User: What is the starting design, and how does it sit on its target?

Target, a helix-turn-helix domain-containing protein from Actinomycetes: MSGFEKVQVGASGSTVSVEEAAHMLGIGRTLAYRLAAAGELPVPVVRIGRKLRIPAAPLRALLGLEPGEA

Starting minibinder: MSEEDKKLLKKFIKELKEAKSSSEVAKVLEEIAKEGEENEAFAPRLVHFRALVRKSGSPENISKKDAERFIRFMERYLEKNQ

Model: The structures and binding changes here are all computed, and none is an experimental observation. The 82-residue binder lays helix 3 across a largely hydrophobic patch, with a salt bridge at one end and hydrogen bonds to the target's backbone at the other. Helix 4 adds aromatic contacts alongside. Each variant is compared with the parent, the best design so far.

User: What happens with binder Arg54 to Tyr and Lys55 to Trp?

Model: Arg54 hydrogen-bonds to the backbone of target Met24. Lys55 does likewise with target Ala61 and rests against Leu63 and Gly64. Predicted affinity is much lower, and no reliable pose emerges. Rigid rings probably cannot reach the backbone as these flexible donors do.

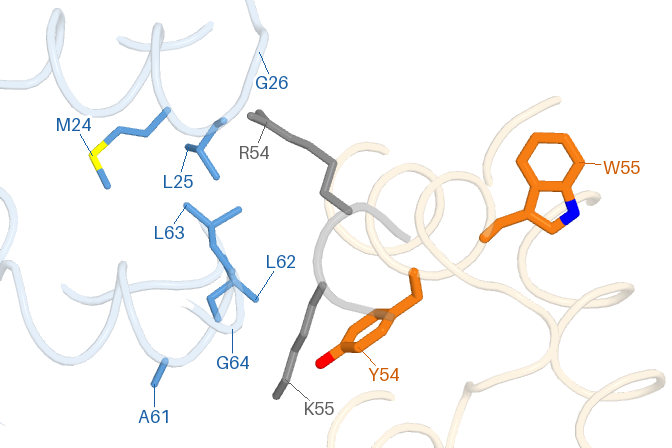
Arg54 to Tyr and Lys55 to Trp near target Met24 and Ala61, with old side chains gray, new ones orange and target residues blue. The close-ups each come from a single predicted structure, whose polar contacts are dashed; the discussion ignores those that don't recur across predictions.

User: And Ala51 to Tyr with Lys55 to Val?

Model: Ala51 sits against target Leu62, one turn from Lys55's bond to Ala61. The pair gives far lower predicted affinity and no dependable placement. Valine's side chain cannot hydrogen-bond, and tyrosine may be too bulky.

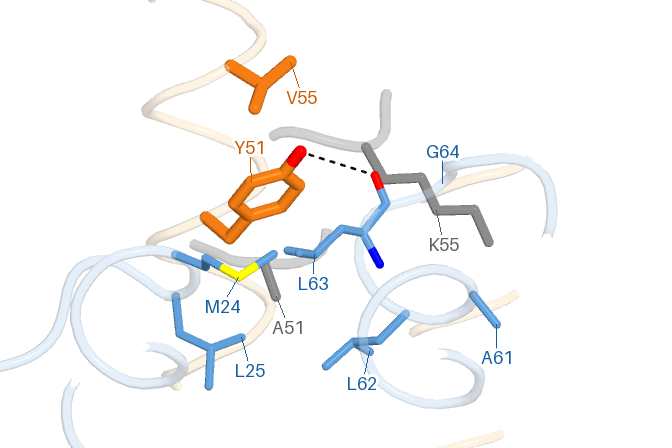
Ala51 to Tyr and Lys55 to Val near target Ala61 and Leu62.

User: What about Ala51 to Met, Lys55 to Glu and Tyr77 to Trp?

Model: Besides those same two positions, this alters Tyr77, which lies against target Glu40. Predicted affinity ends up much lower, with the pose uncertain. Glutamate cannot donate to a backbone carbonyl, though any of the three could contribute.

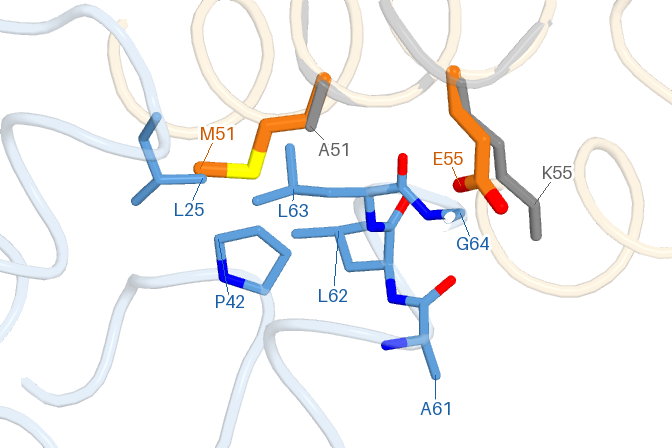
Ala51 to Met and Lys55 to Glu near target Ala61 and Leu62.

User: Suppose Lys55 to Arg comes with Phe49 to Tyr?

Model: Lys55 holds target Ala61, Leu63 and Gly64, while Phe49 has no lasting target contact. Predicted affinity is lower. Arginine keeps lysine's contacts and tyrosine adds none, so the contacts don't explain the loss.

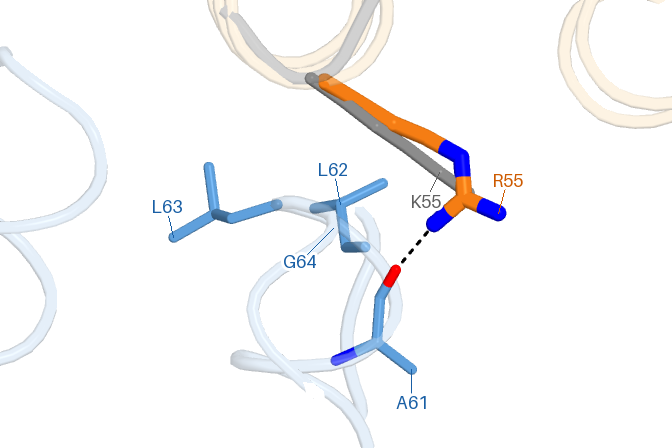
Lys55 to Arg beside target Ala61, Leu63 and Gly64.

User: How do Val47 to Met, Arg54 to Glu and Phe73 to Val fare?

Model: These residues meet target Ile27, Met24 and Pro42, respectively. The variant has far lower predicted affinity and no trustworthy pose. Losing a donor and an aromatic ring while lengthening a packed side chain may disrupt several contacts at once.

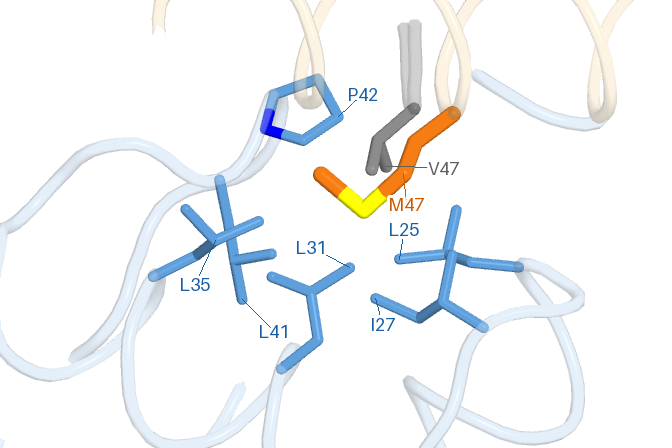
Val47 to Met near target Leu25, Ile27 and Leu31.

User: And Pro44 to Lys, Ala51 to Gly and Lys55 to Ala?

Model: Pro44 touches target Leu35 and Glu40, Ala51 touches Leu62, and Lys55 bonds to Ala61. Much lower predicted affinity results, without a settled pose. The two smaller residues plausibly give up packing and a hydrogen bond, and glycine may loosen the helix.

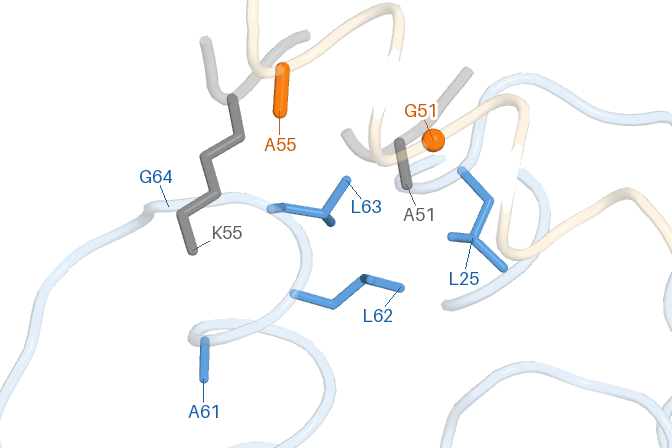
Lys55 to Ala and Ala51 to Gly near target Ala61 and Leu62.

User: What of binder Glu40 to Leu, Pro44 to Tyr and Lys80 to Tyr?

Model: Binder Glu40 forms the salt bridge with target Arg34, Pro44 lies on target Leu35 and Glu40, and Lys80 grazes target Ala38. Predicted affinity is far lower, and the binder's position is unresolved. Leucine cannot pair with arginine, and tyrosine at 44 may crowd the interface.

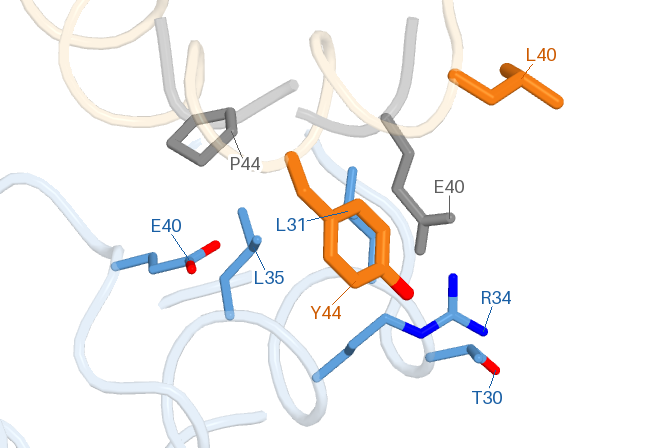
Pro44 to Tyr and Glu40 to Leu near target Arg34 and Leu35.

User: How about Ala43 to Ile with Arg54 to Lys?

Model: Ala43 makes no steady target contact, and Arg54 bonds to target Met24's backbone. Predicted affinity is higher, making this the parent. Ile43 reaches target Leu31, Lys54 keeps the backbone bond, and Phe73 gains contacts with target Glu40 and Leu41. Extra hydrophobic packing is a likely reason, although neither replacement is tested alone.

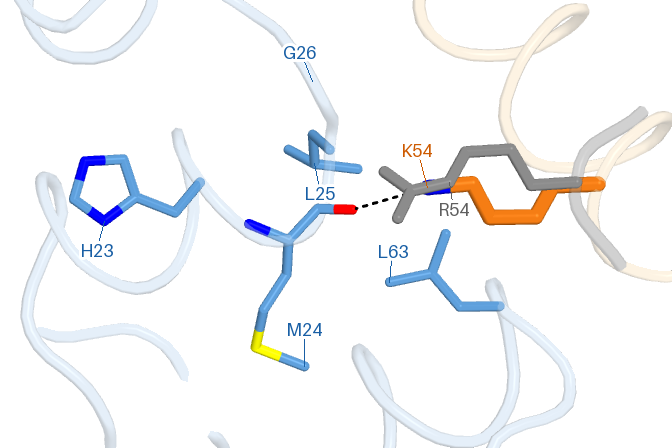
Arg54 to Lys beside target Met24.

User: What do Lys55 to His and Phe73 to Tyr do?

Model: Lys55 still bonds to target Ala61, and Phe73 now covers target Glu40, Leu41 and Pro42. Here predicted affinity is much lower. The pose shifts: His55 bonds to target Leu63's backbone instead, still touching Leu63 and Gly64, while Tyr73 retains only Pro42. The shorter donor or the added hydroxyl may displace the binder.

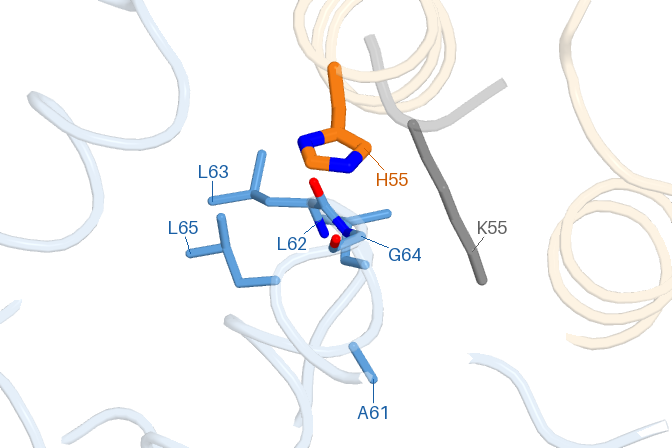
Lys55 to His near target Ala61, Leu63 and Gly64.

User: And Ser23 to Lys, Arg45 to Leu and Ser58 to Ala?

Model: They lie in the binder's helix 2, helix 3 and a loop, none steadily touching the target. The variant has higher predicted affinity and becomes the parent. The new residues make no lasting target contacts either, so any benefit is presumably indirect, perhaps through the binder's fold.

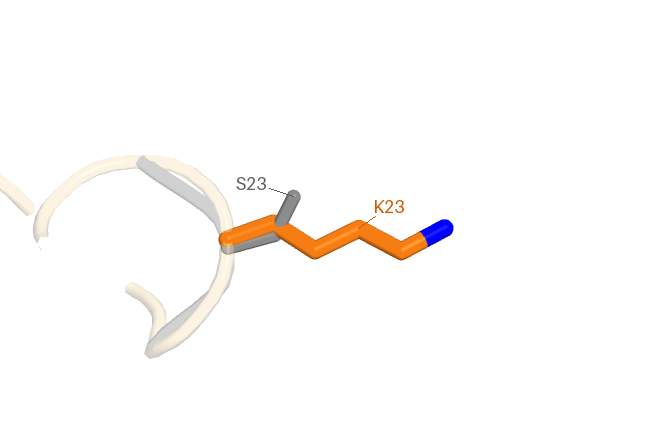
Ser23 to Lys, with no target residue near enough to show.

User: What about Lys14 to Arg, Ser22 to Ile and Pro59 to Ala?

Model: None of these, in helix 1, helix 2 and a loop, has a steady target contact. Predicted affinity is about the same, so the parent stays. The replacements remain off the interface, and binder Leu52 settles against target Leu62 without evident benefit.

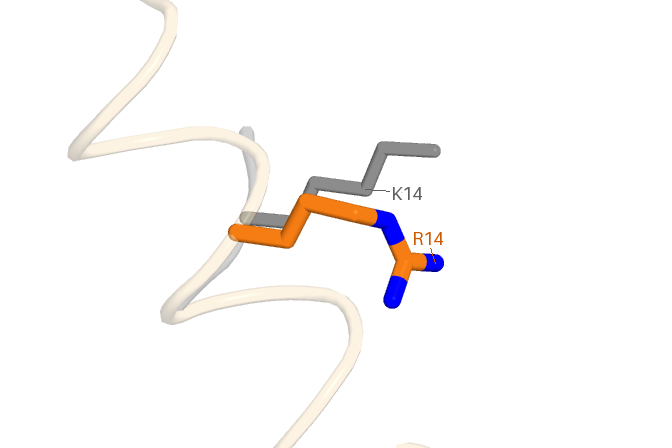
Lys14 to Arg, with no target residue nearby.

User: And Pro59 to Ala paired with Ile71 to Val?

Model: Both lack regular target contacts, Pro59 in its loop and Ile71 in helix 4. Predicted affinity is essentially unchanged, and the parent stands. Neither new residue engages the target, which probably explains the tolerance.

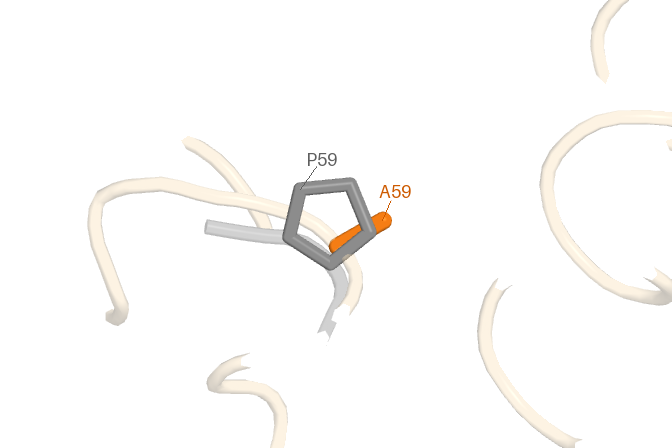
Pro59 to Ala, with no target residue in view.

User: How does Pro44 to Lys fare with Leu52 to Tyr?

Model: In this parent, Pro44 rests on target Glu40 and Leu52 just brushes target Leu62. Predicted affinity is far lower, with no convincing pose. Lysine might seem suited to a neighbouring glutamate, but either larger side chain could disturb how helix 3 sits.

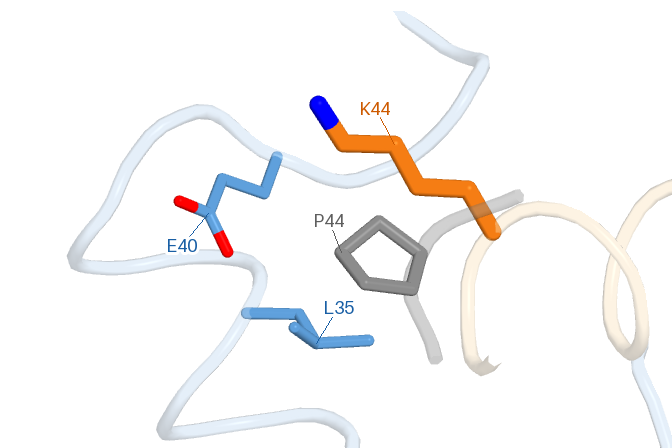
Pro44 to Lys near target Leu35 and Glu40.

User: What about Pro44 to Ser with Tyr77 to His?

Model: Both original residues lean on target Glu40. This pair yields lower predicted affinity. Both replacements keep that contact, and Ser44 also touches target Leu35, but Lys54 loses its bond to target Met24. A small movement may be passing along helix 3.

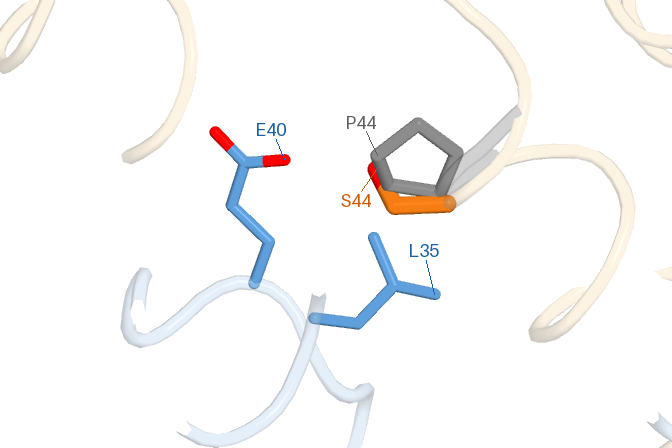
Pro44 to Ser beside target Leu35 and Glu40.

User: And Ala51 to Val with Lys55 to Met?

Model: Ala51 meets target Leu62, and Lys55 bonds to target Ala61. Predicted affinity comes out much lower, and no pose is credible. Methionine resembles lysine's long stem but lacks its donor, while branched valine may fit poorly.

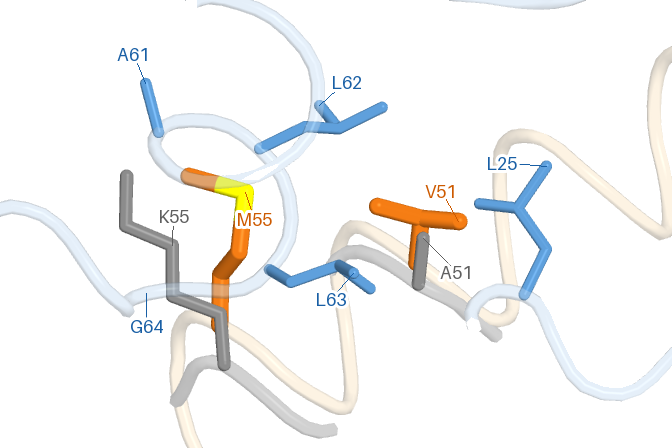
Lys55 to Met and Ala51 to Val near target Ala61 and Leu62.

User: What happens with Lys54 to Gly and Arg69 to Trp?

Model: Lys54 bonds to target Met24's backbone, and Arg69 only skims target Pro42. The result is far lower predicted affinity. Trp69 packs against target Ala61 and Leu62, and binder Leu52 against Leu62, but Gly54 loses hold of the target. The added packing apparently cannot offset a lost hydrogen bond or a more flexible helix.

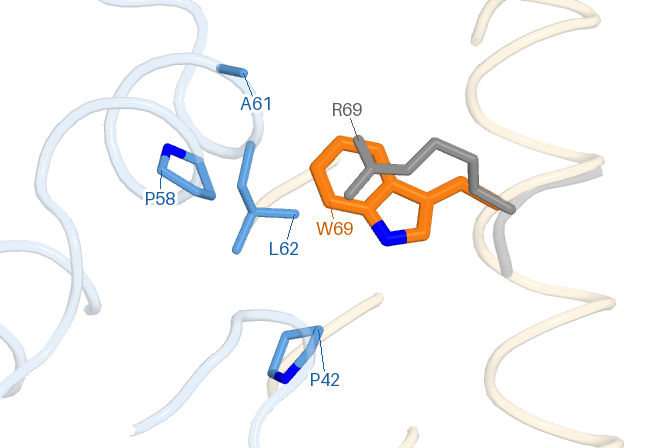
Arg69 to Trp near target Pro42, Ala61 and Leu62.

User: Which design is best overall?

Model: It carries Ala43 to Ile, Arg54 to Lys, Ser23 to Lys, Arg45 to Leu and Ser58 to Ala. Its predicted affinity is much higher than the starting design's, and its interface is confidently modelled.

Final sequence: MSEEDKKLLKKFIKELKEAKSSKEVAKVLEEIAKEGEENEAFIPLLVHFRALVKKSGAPENISKKDAERFIRFMERYLEKNQ

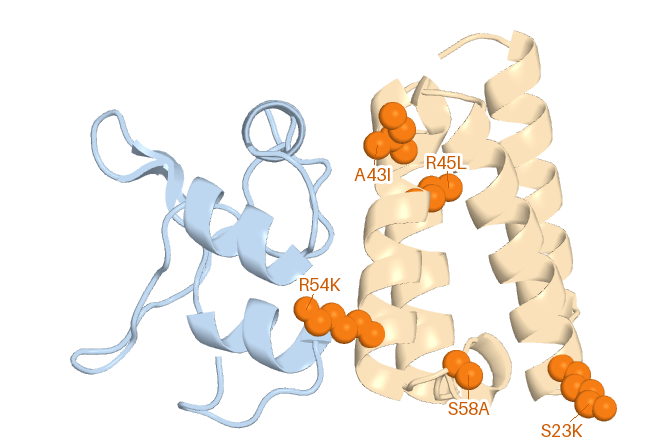
The final complex, with the target pale blue, the binder pale orange and side chains that differ from the start as orange spheres.

User: So what does this target want from a binder?

Model: The predictions favor long, flexible donors at binder positions 54 and 55, with lysines reaching the backbone of target Met24 and Ala61. They favor compact nonpolar residues along helix 3: Ile43 on target Leu31, Pro44 on Glu40, Val47 on Ile27 and Ala51 on Leu62. Binder His48 and Phe73 cover target Pro42, with Phe73 and Tyr77 also against target Glu40. Two salt bridges complete the interface, binder Glu40 to target Arg34 and binder Lys80 to target Glu40.

The predictions argue against removing the donor at 54, replacing Lys55, Pro44, Ala51 or Phe73, and trading a backbone bond for aromatic bulk. Because every variant combines replacements, these are patterns across variants, and no single position's effect is isolated.